# Which mutations help a minibinder against RNA polymerase subunit sigma-24?

The target is RNA polymerase subunit sigma-24 from Parcubacteria group, and the binder is a 93-residue minibinder.

Target sequence: MKDEEVLAQSYANPVLFEILVDRHEVAFLRKAKKIVRSDEAATDVVQDTFVKIYMYGKKFRPVEGARFTSWAYRILINTCFAWYKKAKKDREFTTAFDEDLEAVIPDDAGRDDGAEDREYIMSLVERLPDTFSSVLRLYVLEGKNYREIAEKEGVTEGAVKTRVHRAKEMLREMSKTITY

Starting binder sequence, the first parent sequence: MKEMIEALKEIKEEYLDIAKNYLSEEEILIFTGFISYVIDDMEAAAEQPKVSEIERNDYKRLVQEIISMLENAGVEEFNNLIERAEEVIELLN

Modelled complex:
Amino acid sequence: MKDEEVLAQSYANPVLFEILVDRHEVAFLRKAKKIVRSDEAATDVVQDTFVKIYMYGKKFRPVEGARFTSWAYRILINTCFAWYKKAKKDREFTTAFDEDLEAVIPDDAGRDDGAEDREYIMSLVERLPDTFSSVLRLYVLEGKNYREIAEKEGVTEGAVKTRVHRAKEMLREMSKTITY
Amino acid sequence: MKEMIEALKEIKEEYLDIAKNYLSEEEILIFTGFISYVIDDMEAAAEQPKVSEIERNDYKRLVQEIISMLENAGVEEFNNLIERAEEVIELLN
């Protein structure tokens, strides 16, 4: 039974929703852990994600080209960033923000609240392929140079440089496509 | 190396034909940007006398991520693309 069908039937028979949890929980935990960097927080975020999937899923209609998994991952990512918003009372996250990444913020999106601009950028970074998001986090948040990243990732310095450049380019293209 | 590059280019073209019927513009942008990066990097590496073992292992990880993205999309028409990407992994072994 496909995920969309299980979700739809779960409103008449809530026990069926456990099928979706069993299918997706491990993958969601893996993704959440990369974003929130805490096993406890990742567990909480994934639980909240399934609650939101159930709550919003009554109105889930596949748009052309959309699937349950794509929709559900968006809920997961947004839930991670809601957690992150609470956590950023910790000022350490706001001081690591790269000026180059700020250039992808739409002109009117960050005018009134700089904290929302950083949250927006981090939401885009976490939608990137893991190859790109990992080097951006190391470069921007941890302040590592290309050599240190290359050593950590097991790749060449040239590969790291190219990945950082292409990841920034992809962020710029995403901000043009996804903006409000 | 040229054989693998051509396979990835064909996968990208067929992906675009299929994906427009199933996936959002955002998901399509992310996939095509990533596979184009892999293609471009492989083309640059093919101009060198030899591809190092570090680079070969890196390409295996990159193609594995392409496969994961195709699998996670949940589109049955991608199954042939996944098989062809798995053949690229075998060529990198």

Every structure, contact and binding outcome below is computed; none has been measured in an experiment.

## 1. E to K at position 27

This mutation is on the binder's helix 2. In the parent sequence, E27 has no steady contact with the target, so the swap reverses a charge beside the interface rather than within it.

Predicted affinity decreases sharply, and the parent sequence stays as it is. With K27 the model no longer settles on a reliable placement of the binder, so there are no new contacts to read. Since E27 touches nothing on the target, the contacts don't explain the size of the drop.

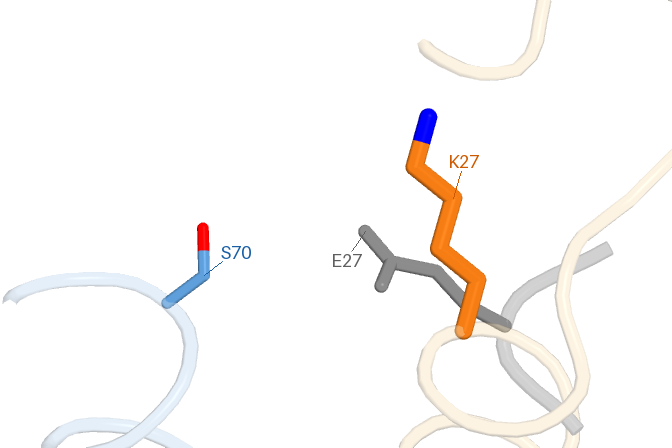
Close-up of E27K, with the old side chain in gray, the new one in orange and the target's S70 in blue. Here and below, any dashes link polar atoms that lie close in one sampled model; a bond that most other predictions lack is treated as absent in the text.

## 2. D to I at position 58

D58 sits on the binder's helix 3. In the parent sequence it lies against the target's V155 and forms a salt bridge with the target's R163. Isoleucine is greasy and uncharged, so it could still suit V155 but cannot pair with R163.

The mutant comes out far behind in the prediction, and D58 stays in the parent sequence. The model finds no dependable pose for I58. A likely reason is the lost charge: a greasy side chain leaves R163 without its acidic partner.

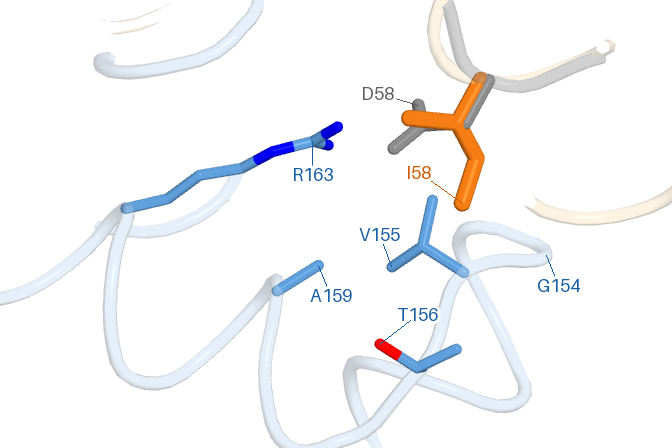
Close-up of D58I, the variant laid onto the earlier design's pose, with target residues G154, V155, T156, A159 and R163.

## 3. D to E at position 58

Here is the same position with a gentler swap. Glutamate keeps the negative charge of D58 and adds one carbon of length, again facing the target's V155 and R163.

This one is predicted to strengthen binding, by a clear but not dramatic margin, and E58 is carried into the parent sequence. E58 keeps the salt bridge with R163 but loses the contact with V155. Around it, the binder's R61 swaps a hydrogen bond to the backbone of G154 for one to T131, and now sits near the like-charged R163. I30 gains M170, while Y37 loses R166 and I54 loses V155. The preserved charge pair probably explains why glutamate is tolerated; the mixed contact changes don't fully explain why it is preferred.

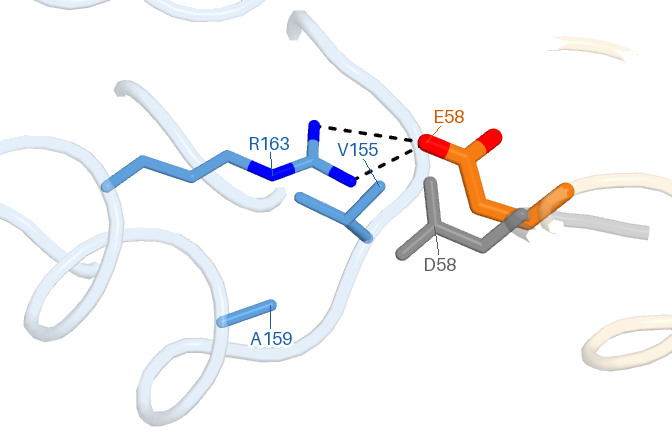
Close-up of D58E, with target residues V155, A159 and R163.

## 4. L to E at position 62

L62, also on helix 3, rests against the target's T131 in the parent sequence. The mutation replaces a greasy side chain with a charged one of broadly similar length.

Predicted affinity falls by a large margin, so L62 stays. No trustworthy pose emerges for E62, and the T131 contact goes with it. The likely problem is polarity: a charged group is costly to place where a greasy one was packed.

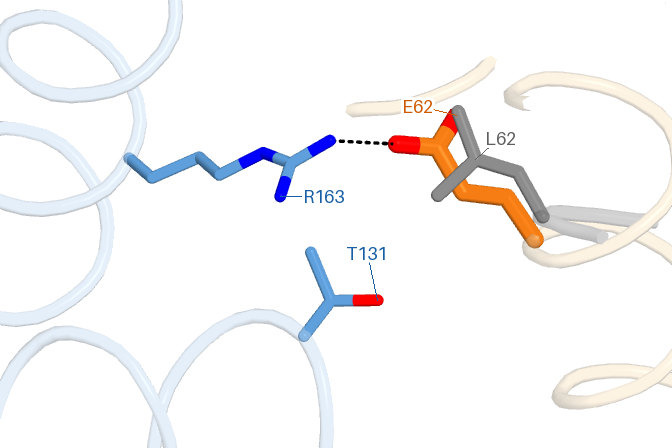
Close-up of L62E, with target residues T131 and R163.

## 5. Y to W at position 37

Y37 is on helix 2. In the current parent sequence it packs against the target's F132, T162 and R163, and it also hydrogen-bonds to R163. Tryptophan is a larger aromatic residue without tyrosine's hydroxyl.

The mutant comes out behind in the prediction, though not by the widest of margins, and Y37 is kept. W37 actually touches more of the target, adding T131 and R166 to the three residues Y37 packed against. But the hydrogen bond to R163 is gone, as are D40's salt bridge with R166 and R61's hydrogen bond to T131. The extra surface contact seems not to repay those polar losses.

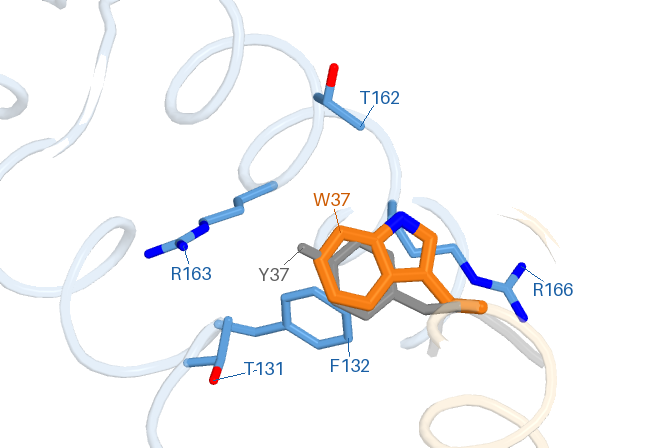
Close-up of Y37W, with target residues T131, F132, T162, R163 and R166.

## 6. E to D at position 65

E65, on helix 3, is busy. It packs on the target's P129 and D130, and its side chain hydrogen-bonds to T131 and to the backbone of D130 and T131. It does this despite sitting close to the like-charged D130. Aspartate keeps the charge but is one carbon shorter.

The mutation is predicted to weaken binding severely, and E65 remains. The model gives D65 no confident placement, so none of the original contacts can be counted on. Since the charge is unchanged, the shorter reach is the most likely culprit.

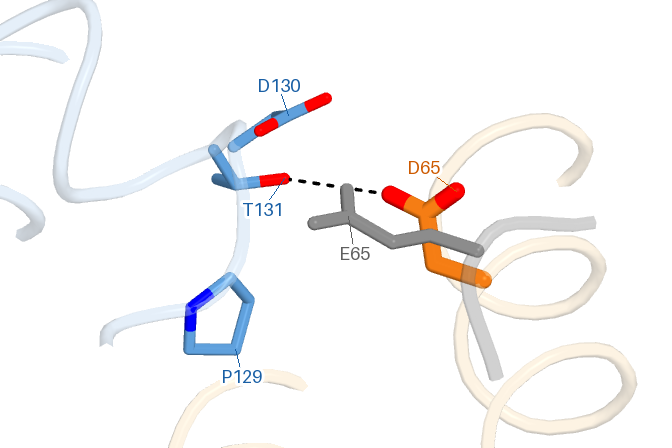
Close-up of E65D, with target residues P129, D130 and T131.

## 7. Y to T at position 37

Back on helix 2, this round gives position 37 a small side chain. Threonine retains a hydroxyl but has no ring to lie against F132, T162 and R163.

Predicted affinity drops heavily, much further than with tryptophan, and the parent sequence is unchanged. The pose itself becomes unreliable. Together with the tryptophan result, this suggests that the aromatic ring matters a great deal here, and that a hydroxyl on a small side chain is no substitute.

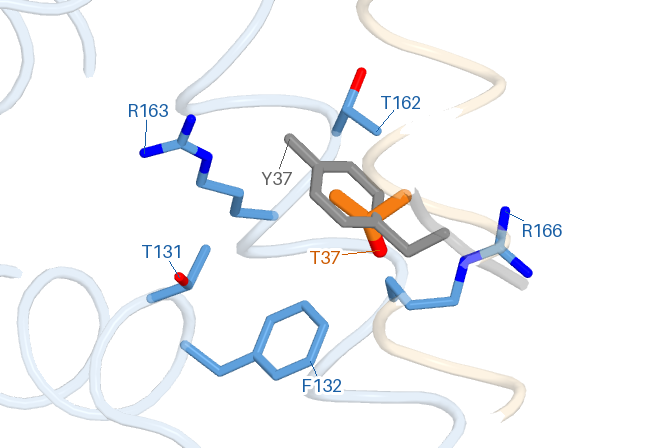
Close-up of Y37T, with target residues T131, F132, T162, R163 and R166.

## 8. R to G at position 61

R61 lies on helix 3. In the parent sequence it hydrogen-bonds to the target's T131, while its positive charge sits near that of R163. Glycine removes the whole side chain, and with it both the bond and the repulsion.

The mutant lands far behind in the prediction, and R61 stays. No reliable pose is found for the glycine version. The loss of the bond to T131 may contribute; whatever relief comes from removing a like charge near R163 evidently doesn't compensate.

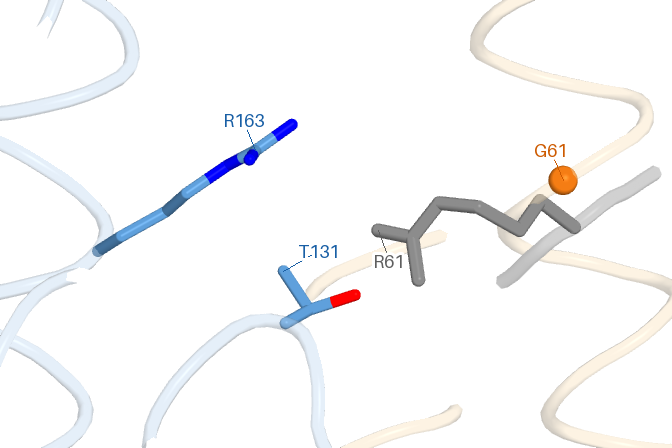
Close-up of R61G, with target residues T131 and R163.

## 9. E to R at position 58

Position 58 returns, this time with its charge reversed. E58 forms a salt bridge with the target's R163, and arginine would bring a positive charge to the same spot.

Binding is predicted to weaken greatly, so E58 holds its place. R58 now sits close to R163 with no salt bridge between them. R61 loses its hydrogen bond to T131, though it also moves out of R163's vicinity. Small gains appear elsewhere: E26 packs on R127 and L29 on M170. Repulsion between like charges is the plain reading, and it agrees with the earlier rounds, in which the acids D and E both pair with R163 and isoleucine fails.

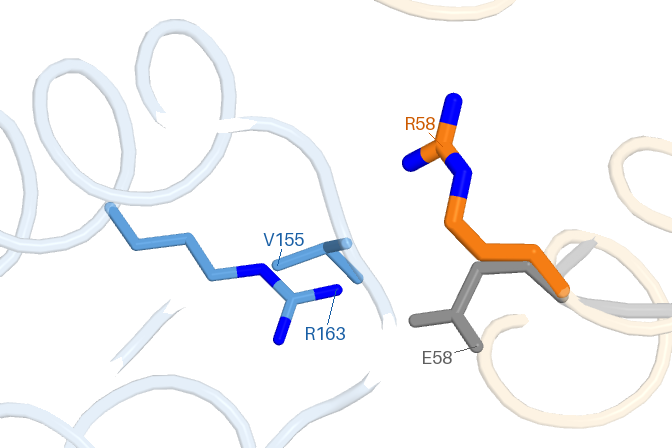
Close-up of E58R, the old binder laid onto the new pose, with target residues V155 and R163.

## 10. D to W at position 40

D40 sits one helical turn after Y37 on helix 2, where it forms a salt bridge with the target's R166. Tryptophan replaces a small acid with a large, uncharged aromatic.

The prediction puts this mutant far behind, and D40 is retained. The model can't place W40 with confidence. Losing the negative charge opposite R166 is a reasonable explanation, although the added bulk could matter too.

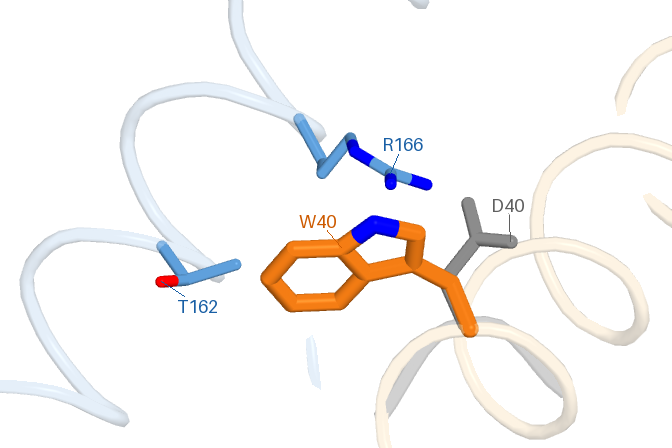
Close-up of D40W, the variant laid onto the earlier design's pose, with target residues T162 and R166.

## 11. E to L at position 26

E26 is near the start of helix 2. Its contact in the parent sequence is a salt bridge with the target's R127. Leucine gives up that charge pair in return for a greasy side chain.

Predicted affinity increases by a large margin, and L26 joins E58 in the parent sequence. L26 packs on both R127 and M174, and Y37 regains its contact with R166. The likely gain is greasy contact with M174, which glutamate wasn't making. Here, a salt bridge appears to be worth less than good packing.

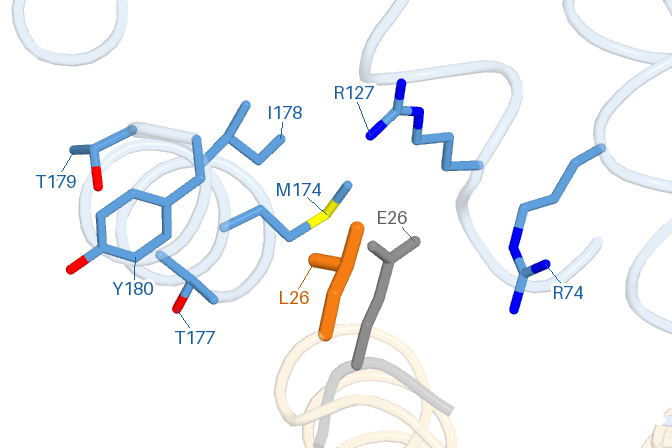
Close-up of E26L, with target residues R74, R127, M174, T177, I178, T179 and Y180.

## 12. Y to I at position 37

In the updated parent sequence, Y37 packs on the target's F132, T162, R163 and R166 and hydrogen-bonds to R163. Isoleucine is greasy, but it has neither ring nor hydroxyl.

The result is a steep fall in predicted affinity, and Y37 stays. No confident pose survives the change. Greasiness alone seems insufficient at this position, which fits the failures of both threonine and tryptophan: tyrosine offers the ring and the hydroxyl together.

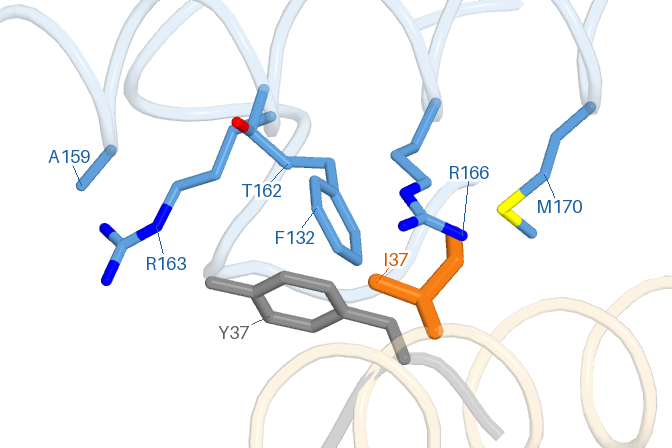
Close-up of Y37I, with target residues F132, A159, T162, R163, R166 and M170.

## 13. F to Q at position 34

F34, in the middle of helix 2, packs against the target's P129, T131 and F132. Glutamine is polar and flexible, able to hydrogen-bond but poor at filling a greasy pocket.

This mutation is predicted to weaken binding by a wide margin, and F34 is kept. Q34 still touches P129 and gains a hydrogen bond to T131, but it loses F132. Nearby, I30 lets go of M170 and M174, while Y37 picks up T131. One new hydrogen bond probably can't make up for the lost aromatic packing.

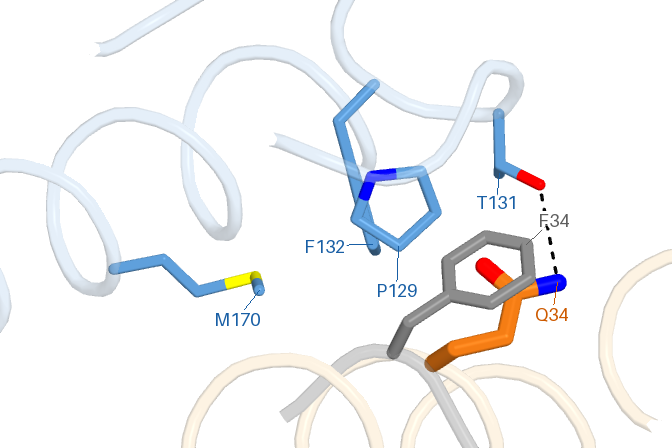
Close-up of F34Q, with target residues P129, T131, F132 and M170.

## 14. E to N at position 65

Position 65 again. E65 packs on P129 and D130 and hydrogen-bonds to T131 and to the backbone of D130 and T131. Asparagine is shorter and uncharged, so it also removes the like charge beside D130.

The mutant comes out far behind in the prediction, leaving E65 in place. N65 keeps a hydrogen bond to T131, but the backbone bonds and the packing disappear. As with aspartate, a shorter side chain probably can't cover the same ground, and easing the repulsion with D130 doesn't rescue it.

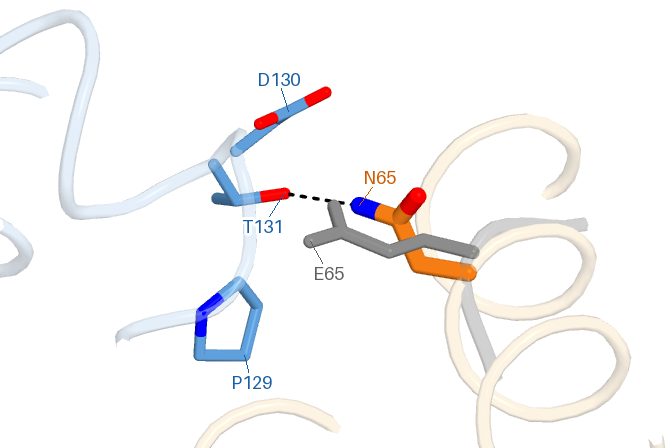
Close-up of E65N, with target residues P129, D130 and T131.

## 15. G to I at position 33

G33 is on helix 2, where it only just reaches the target's M170. Isoleucine adds a bulky, greasy side chain facing a greasy neighbor.

Predicted affinity decreases by a large margin, and the glycine remains. I33 does pack on M170 as one might hope, but L26 loses R127 and I30 loses M174. The added bulk probably crowds the interface, costing neighboring contacts more than it supplies.

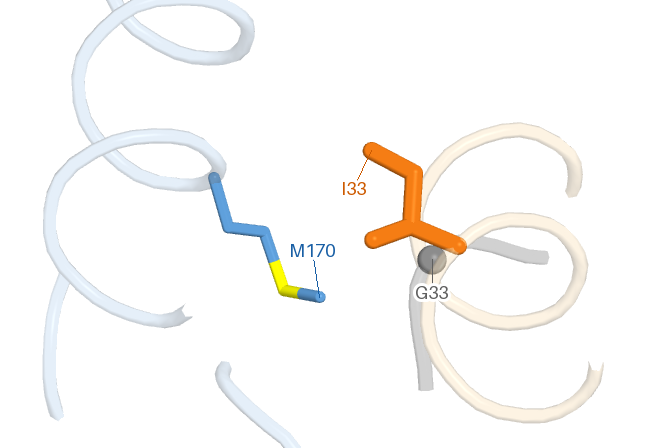
Close-up of G33I, with target residue M170.

## 16. E to D at position 76

E76 is on helix 4 and makes no steady contact with the target. Aspartate keeps its charge and shortens it by one carbon.

Predicted affinity is essentially unchanged, and the parent sequence carries on without the mutation. D76 makes no steady contact either. A conservative swap away from the interface gives the model little to respond to.

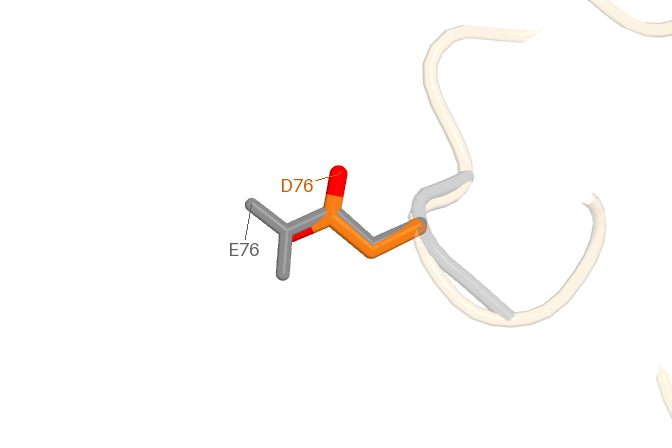
Close-up of E76D, the old binder laid onto the new pose, with no target residue close enough to be drawn.

## 17. I to T at position 30

I30 is on helix 2, one turn after L26. It packs on four target residues: R127, P129, M170 and M174. Threonine is similarly branched but smaller and more polar.

The mutant is predicted to bind much more weakly, so I30 stays. T30 holds on to P129 alone, losing R127 and both methionines, and Y37 loses R166. The smaller, more polar side chain likely makes a poor partner for M170 and M174.

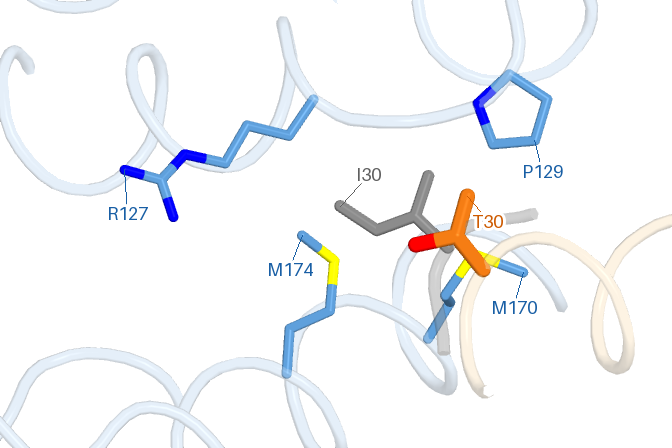
Close-up of I30T, with target residues R127, P129, M170 and M174.

## 18. E to K at position 65

The last mutation reverses the charge of E65, whose packing and hydrogen bonds involve P129, D130 and T131. Lysine is long enough to reach, and its positive charge might be expected to suit D130.

Instead, it falls far behind in the prediction, and E65 is retained. The model offers no reliable pose for K65. Possible attraction to D130 evidently isn't enough; lysine can't accept the hydrogen bonds that a carboxylate can.

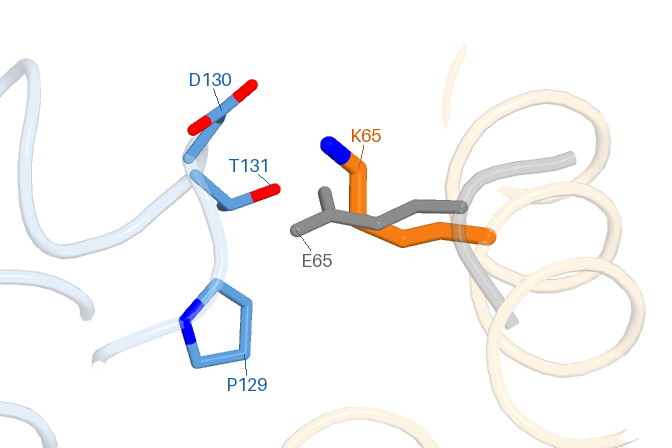
Close-up of E65K, with target residues P129, D130 and T131.

## The final sequence

The best design overall is the parent sequence with two mutations, D58E and E26L. It is predicted to bind far more strongly than the starting design, with the larger step coming from E26L.

Final binder sequence: MKEMIEALKEIKEEYLDIAKNYLSELEILIFTGFISYVIDDMEAAAEQPKVSEIERNEYKRLVQEIISMLENAGVEEFNNLIERAEEVIELLN

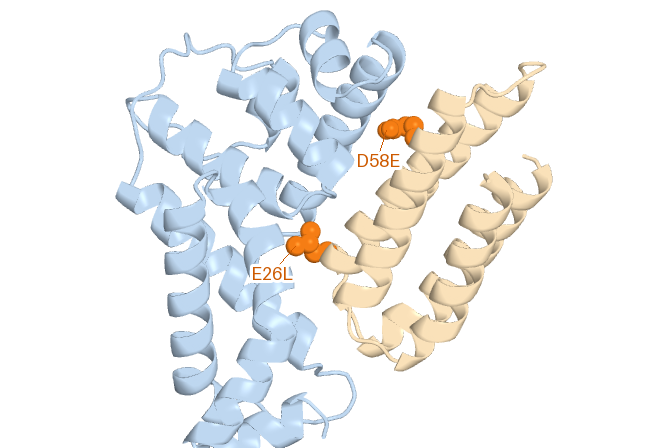
The whole final complex, with the target in pale blue, the binder in pale orange and the side chains that differ from the start as orange spheres.

## What this target wants from a binder

The predictions favor a greasy stripe along helix 2. Leucine at 26 and isoleucine at 30 meet R127 and M174, with I30 also covering P129 and M170. Phenylalanine at 34 covers P129, T131 and F132. Position 33 is best left as glycine, since filling it disturbs its neighbors. At 37, tyrosine beats tryptophan, threonine and isoleucine, so keep both ring and hydroxyl.

Around that stripe, the target's arginines favor acids: glutamate at 58 for R163, and aspartate at 40 for R166, though only tryptophan was tried there. Avoid a positive charge at 58. An acid isn't automatically best near an arginine, however, as leucine's success beside R127 shows.

On helix 3, position 65 calls for glutamate specifically; shorter or positively charged replacements all fail in the prediction. Keep leucine at 62 and arginine at 61, with the caution that each rests on a single replacement. Finally, don't assume that a residue without target contacts is free to change: E76D is neutral, but E27K is predicted to be very costly, for reasons the contacts don't reveal.